The target was 1,4-dihydroxy-2-naphthoyl-CoA hydrolase from Bacteroides.

Here is its sequence: MGNLGIQYTYASSGRIEAVMPVDKRTRQPFGILHGGATLALAETVAGMGSILICEPDEIIVGMQVSGNHLSSAHEGDTVRAVGTIIHKGRSSHVWNVDVFTSTDKLISSIRVVNSVLKKK

And here is the starting nanobody, numbered sequentially along its chain: QVQLQESGGGLVQAGGSLRLSCAASGTTFSENSMGWYRQAPGKERELVAGIFTNGSLIYADSVKSRFTISRDNAKNTVYLQMNSLKPEDTAVYYCAAIMDGPVPTSYWGQGTQVTVSS

The two are predicted to dock like this:
Amino acid sequence: MGNLGIQYTYASSGRIEAVMPVDKRTRQPFGILHGGATLALAETVAGMGSILICEPDEIIVGMQVSGNHLSSAHEGDTVRAVGTIIHKGRSSHVWNVDVFTSTDKLISSIRVVNSVLKKK
Amino acid sequence: QVQLQESGGGLVQAGGSLRLSCAASGTTFSENSMGWYRQAPGKERELVAGIFTNGSLIYADSVKSRFTISRDNAKNTVYLQMNSLKPEDTAVYYCAAIMDGPVPTSYWGQGTQVTVSS
Repeated sequence: MGNLGIQYTYASSGRIEAVMPVDKRTRQPFGILHGGATLALAETVAGMGSILICEPDEIIVGMQVSGNHLSSAHEGDTVRAVGTIIHKGRSSHVWNVDVFTSTDKLISSIRVVNSVLKKK
Repeated sequence: QVQLQESGGGLVQAGGSLRLSCAASGTTFSENSMGWYRQAPGKERELVAGIFTNGSLIYADSVKSRFTISRDNAKNTVYLQMNSLKPEDTAVYYCAAIMDGPVPTSYWGQGTQVTVSS
């Protein structure tokens, strides 16, 4: 989390928001201007969202991340992720994570599924 | 073994203040995100305040400006300063720690009762 500069800015039951700078850590050489870094951000945000709302006897394990990359952000910008829970089930949480530029342009819309397991 | 112990709860009149403490053993707080939760009878547990490993702070809207979370890593302790208490703040307050990892792990205290009388 600190390696990508992610900072949480809001959390409540079923909603979590964070910001992430676009710099060398999040861009080339991996084509991350529109892809890999936004997926990592979404996984991170949804994972924390699930941890914050799960029961004391539960653990959260990432299961699937999928989404649409609609546009790019450029180095020097700070993107904002908005995670909203769609389904809080006994064995899974489904989050939608939308990622915006600093000018509120939607650049990615990502679905994250987390498995909910019981501690022994 | 990670253990969390809350203290500082009790009965207080509306408008009063309390300071909750949560001490940890078996882990180092600097490696954990910490949170305070509360649960009133018949209600779901809710996040009240959180402090993340990177120093970010989060508060529930209902307690913003009245409650302050802080931590003292040298004492392995997290605090919740609760000012301007209202009867609606009556609940059992729980401290929680989240240890990051491939399978993130949470640890919880047993809770401390806060009762705010009118």

All the structures and binding effects I will describe were predicted by computer, not measured in a laboratory.

Trial 1 combined F52Y and N54D in CDR2, and it underperformed the starting design by a wide margin in silico. The binder's Phe52 had rested against target Tyr8 and Met48, while its Asn54 hydrogen-bonded to the backbone of target Ile6. With a hydroxyl and a negative charge added, the nanobody could not be placed reliably, and neither mutation could be singled out.

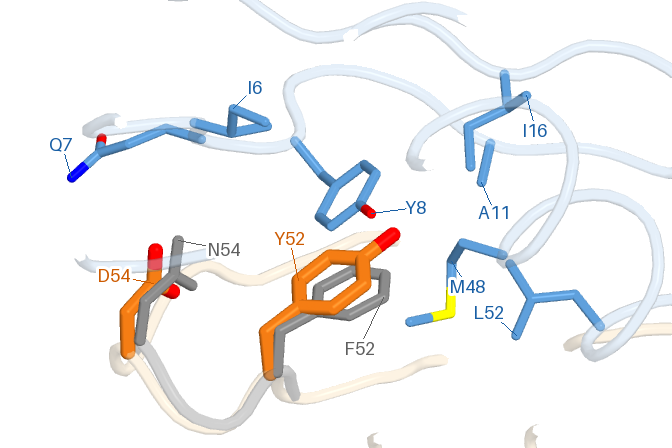
F52Y and N54D are laid onto the earlier pose near target Ile6, Tyr8 and Met48, with old side chains gray, new ones orange and target residues blue. In every panel, a dashed line is a polar contact in that particular model; the text counts only contacts that most of the models share.

In trial 2, S56V and I58T together outperformed the start computationally. Binder position 56 went from grazing target Gln7 and Tyr8 to packing against Thr9. At binder position 58, threonine gave up target Thr9 and Tyr10, but kept Ala11 and hydrogen-bonded to its backbone. The binder's Phe52 and Ile98 also gained packing, although its Asn54 lost its hydrogen bond. Both mutations entered the running best.

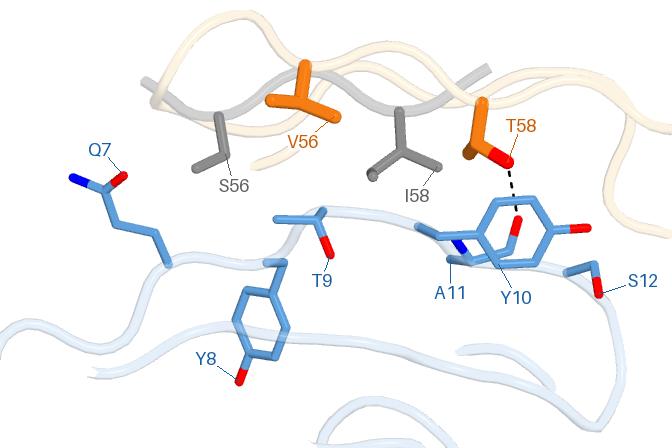
S56V and I58T appear beside the target stretch from Gln7 to Ser12.

Trial 3 brought T58I, D100W and S106A, and greatly underperformed the running best in silico. No dependable complex emerged. The binder's Asp100, in CDR3, had hydrogen-bonded to target Tyr8 and touched Met48. A bulky tryptophan may not have fitted there, but the binder's hydroxyls at 58 and 106 disappeared too.

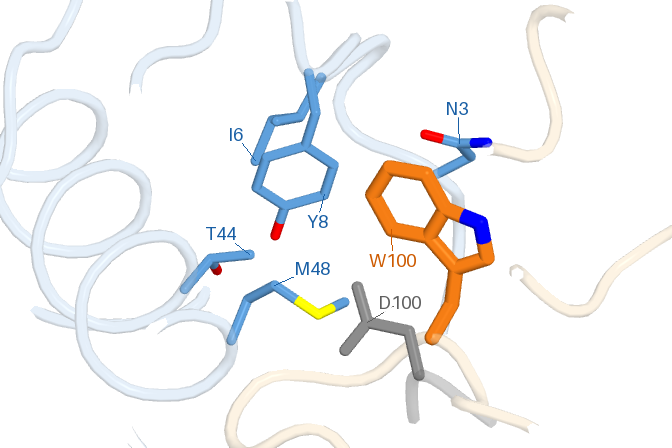
D100W is shown with target Tyr8, Thr44 and Met48.

With S33D and V56S, trial 4 underperformed heavily in the prediction, leaving the binding geometry uncertain. The binder's Ser33, in CDR1, had made no consistent contact, whereas its Val56 had leaned on target Thr9. Either the new charge or the smaller side chain could have mattered.

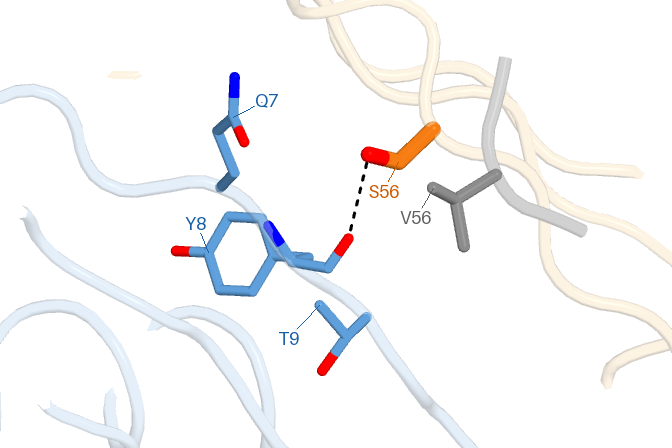
V56S is drawn beside target Gln7, Tyr8 and Thr9.

Trial 5 introduced N54S, T58V and P104W, and it far outperformed the running best in silico. In CDR3, Pro104 had only brushed target Ile51. Tryptophan lay against Thr44, Gly47, Met48 and Ile51 on a target helix, and reached Ile60 on a strand, where the two backbones formed a hydrogen bond. Glycine has no side chain, so target Gly47 plausibly left room for the broad indole ring.

Meanwhile, binder Ser54 met target Gln7, binder Val58 covered target Tyr10 and Ala11, and binder Val103 picked up target Val61. The binder's Asp100 lost its hydrogen bond to target Tyr8 and its contact with Met48. I suspect the tryptophan mattered most, but it was never introduced alone. All three mutations were carried forward.

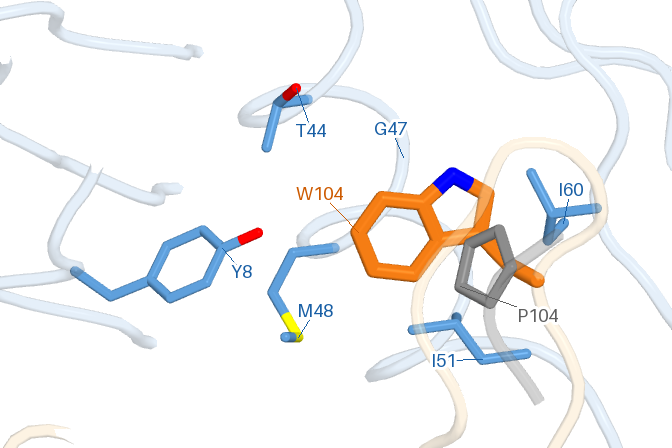
P104W is shown among target Thr44, Gly47, Met48, Ile51 and Ile60.

Next, P102L and S106F in trial 6 gave a design that underperformed sharply in silico. Locally, little changed: binder position 102 still hardly reached the target, and 106 kept its contact with target Ile51 and its backbone hydrogen bond to Lys119. Elsewhere, despite some new hydrogen bonds, binder Tyr37 lost its bond to the target's Leu52 backbone, and binder Glu44 approached target Glu55. Repulsion between those negative charges may have contributed.

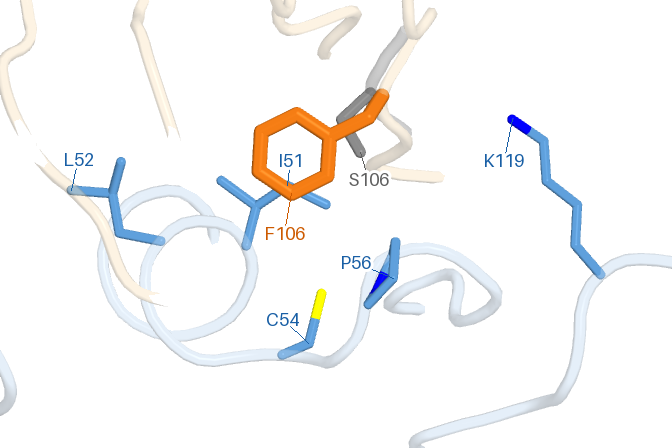
S106F appears with target Ile51, Pro56 and Lys119.

Trial 7 paired F52S with T105I and underperformed in the model. Binder Ile105 gained packing against target Ile59, but binder Ser52 merely skimmed target Tyr8, where phenylalanine had contacted Tyr8, Ala11 and Met48. Losing the ring probably outweighed the gain.

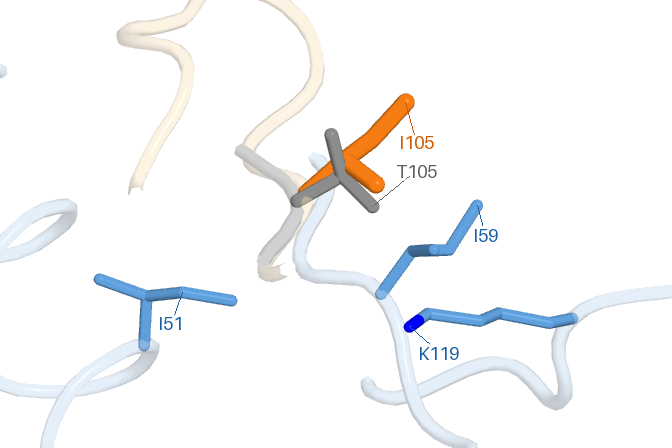
T105I is drawn near target Ile51, Ile59 and Lys119.

For trial 8, the mutations were F52T and S106V, and the computed result was a large underperformance. Binder Thr52 held on to target Tyr8 alone, while binder Val106 preserved serine's contacts. The binder's Trp108 gained a hydrogen bond to the target's Pro56 backbone, but once again its Tyr37 lost one and its Glu44 neared target Glu55.

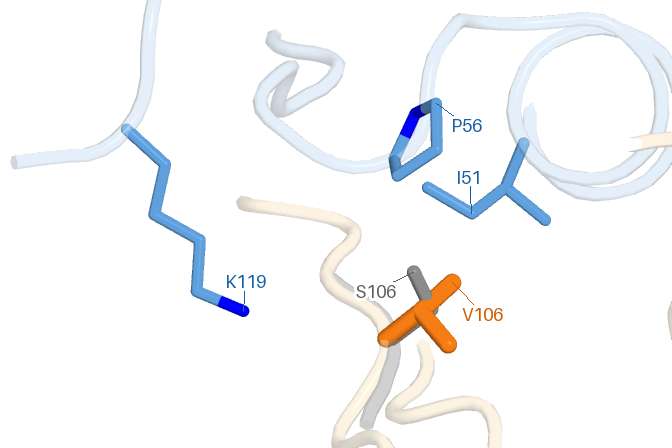
S106V is shown beside target Ile51, Pro56 and Lys119.

Trial 9, carrying S33M, W104M and S106Y, severely underperformed in silico. It yielded no trustworthy arrangement to inspect. Flexible methionine may have been a poor substitute for the flat tryptophan on the target helix, though replacing two small binder serines with larger residues could also have hurt.

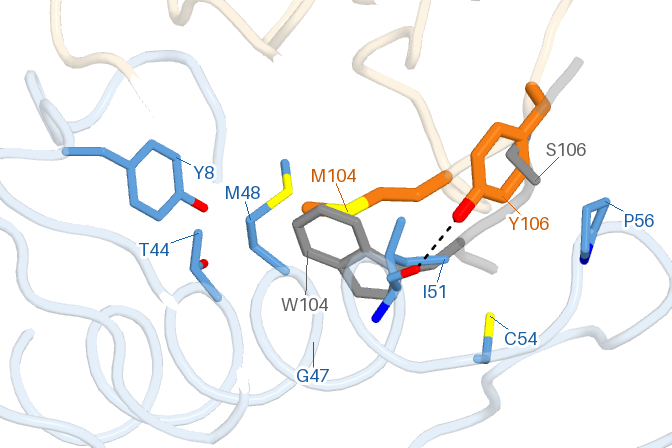
W104M and S106Y appear with target Thr44, Gly47, Met48, Ile51 and Pro56.

I98V stood alone in trial 10, and it roughly matched the running best in silico. Valine still reached target Met48 and Ile51, suggesting that isoleucine's extra carbon was dispensable on this hydrophobic patch. The running best kept Ile98.

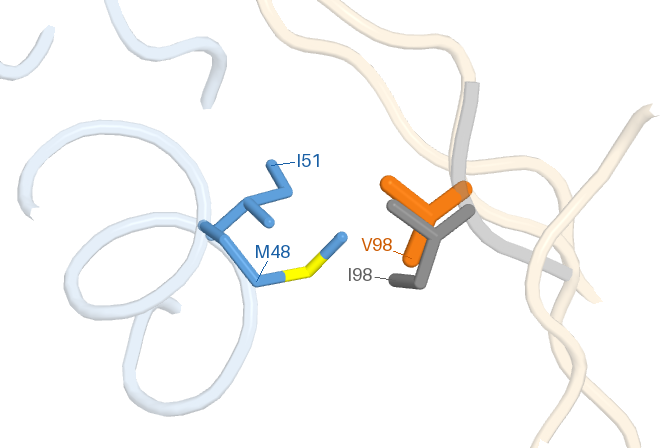
I98V is drawn against target Met48 and Ile51.

Trial 11 made F52Y by itself and underperformed by a large margin in the prediction. The ring still touched target Tyr8 and Met48, and lost only Ala11. That small change hardly explained so large a drop, although the added hydroxyl may have been costly to accommodate in mostly nonpolar surroundings.

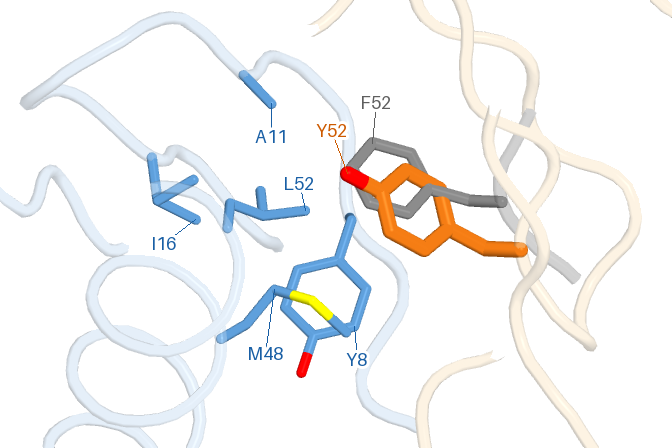
F52Y is shown among target Tyr8, Ala11, Ile16, Met48 and Leu52.

At the same position, F52T in trial 12 underperformed in silico. Threonine retained target Tyr8 but lost Ala11 and Met48, presumably for lack of reach. Notice that trial 8 had fallen further with S106V added, which suggests that the valine carried its own cost.

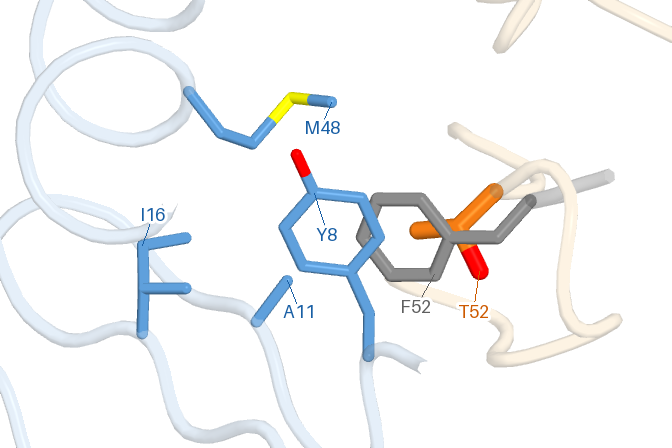
F52T appears with target Tyr8, Ala11, Ile16 and Met48.

Trial 13 was V56S, and it outperformed the running best in silico. The binder traded packing on target Thr9 for a hydrogen bond to the backbone of Tyr8, while its Val58 took over the contact with target Thr9. A small polar side chain seemed to suit this strand's available backbone, and the serine was kept. Recall that the same mutation featured in trial 4, so that loss probably reflected S33D or the earlier sequence context.

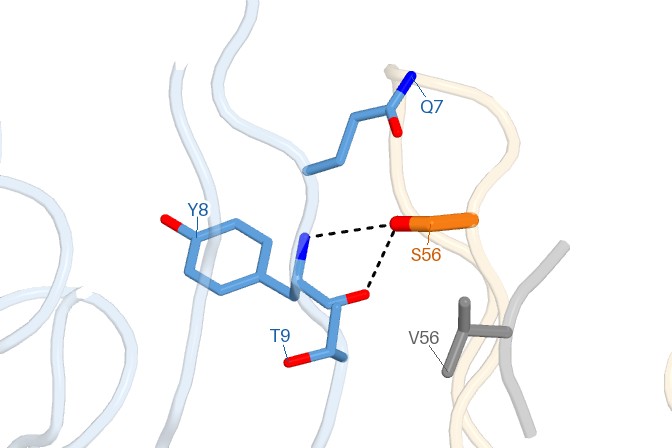
V56S is shown alongside target Gln7, Tyr8 and Thr9.

F52H, S56R and S106G came together in trial 14, which greatly underperformed the new running best computationally. Without a credible placement, the new contacts were unknown. The binder had acquired a more polar ring at 52, a long charged side chain where serine had bonded to target Tyr8, and a more flexible backbone at 106. Any of these might have hurt.

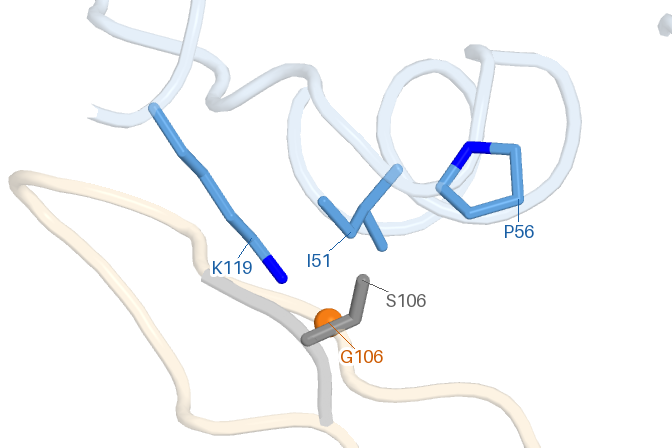
S106G is drawn with target Ile51, Pro56 and Lys119.

In trial 15, F52V with S54T underperformed steeply in silico. Binder position 54 remained at the fringe of the interface, while Val52 kept target Tyr8 and lost Met48. Binder Ile98 also let go of target Met48, and binder Trp104 of target Thr44, hinting that the loosening spread into CDR3.

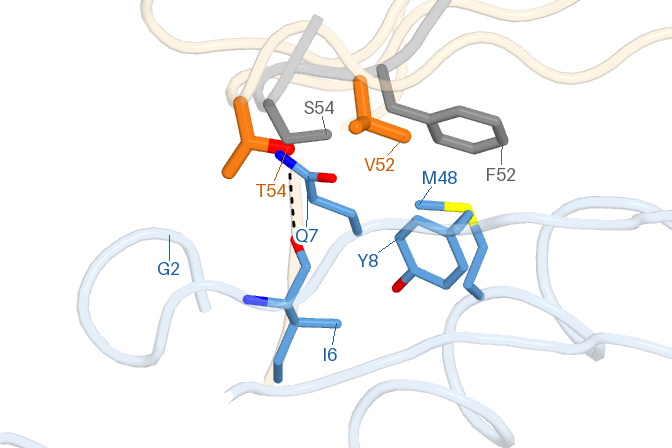
F52V and S54T appear near target Ile6, Gln7, Tyr8 and Met48.

Trial 16 carried only V58R, and in the model it far underperformed the running best. Arginine stayed on target Thr9 and hydrogen-bonded to its backbone, but lost valine's contact with Tyr10. The new bond apparently could not pay for replacing a compact side chain with a long, charged one.

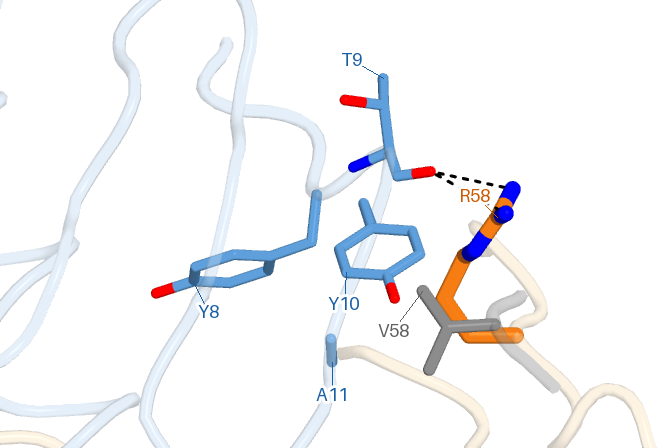
V58R is shown along target Tyr8, Thr9, Tyr10 and Ala11.

With V103E, trial 17 came out about level in silico. Glutamate maintained contact with target Val61 and added Ile59, perhaps using its carbon stem while its charge stayed in solvent. The mutation was not retained.

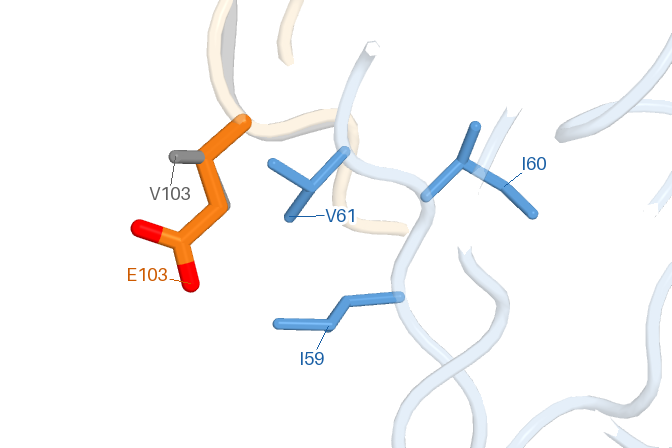
V103E is drawn beside target Ile59, Ile60 and Val61.

Trial 18 combined S56L, V103M and S106K, and performed much like the running best in silico. Binder Leu56 exchanged a hydrogen bond for packing along target Tyr8 to Tyr10, and binder position 103 switched from target Val61 to Ile59. Binder Lys106 added hydrogen bonds to the backbones of target Ile51 and Cys54. However, the binder's Tyr37 lost its hydrogen bond, and its Arg45 lost a salt bridge to target Glu55. Gains and losses may have cancelled, and the running best stood.

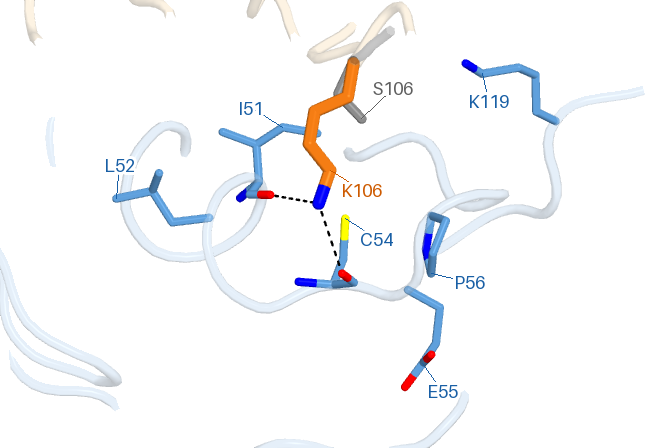
S106K appears with target Ile51, Cys54, Glu55 and Lys119.

So the best design overall came from trial 13. It carried N54S, I58V and P104W relative to the start, which it far outperformed in silico, and its interface was predicted with confidence.

Its sequence was: QVQLQESGGGLVQAGGSLRLSCAASGTTFSENSMGWYRQAPGKERELVAGIFTSGSLVYADSVKSRFTISRDNAKNTVYLQMNSLKPEDTAVYYCAAIMDGPVWTSYWGQGTQVTVSS

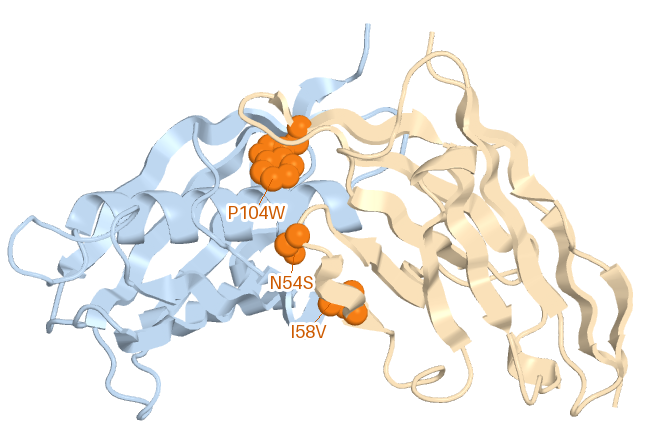
The whole final complex shows the target in pale blue and the binder in pale orange, with side chains that differ from the start as orange spheres.

What, then, did this target want from a binder? The predictions favored hydrophobic cover for its helix: tryptophan at binder position 104 over target Gly47 and its neighbors, isoleucine or valine at 98, and phenylalanine at 52 spanning target Tyr8 and Met48. Along the target strand from Tyr8 to Ala11, they favored compact binder residues, ultimately a hydrogen-bonding serine at 56 and valine at 58. The binder's Ser106 bonded through its backbone to target Lys119, while its framework residues Tyr37, Arg45, Leu47 and Trp108 held the target's Leu52, Glu55 and Pro56. Binder position 103 was more permissive.

The predictions argued against replacing the binder's Phe52, even with tyrosine, and against arginine at 58. More tentatively, because those mutations came in groups, they favored keeping Trp104, avoiding hydrophobic replacements at 106, and holding binder Glu44 away from target Glu55.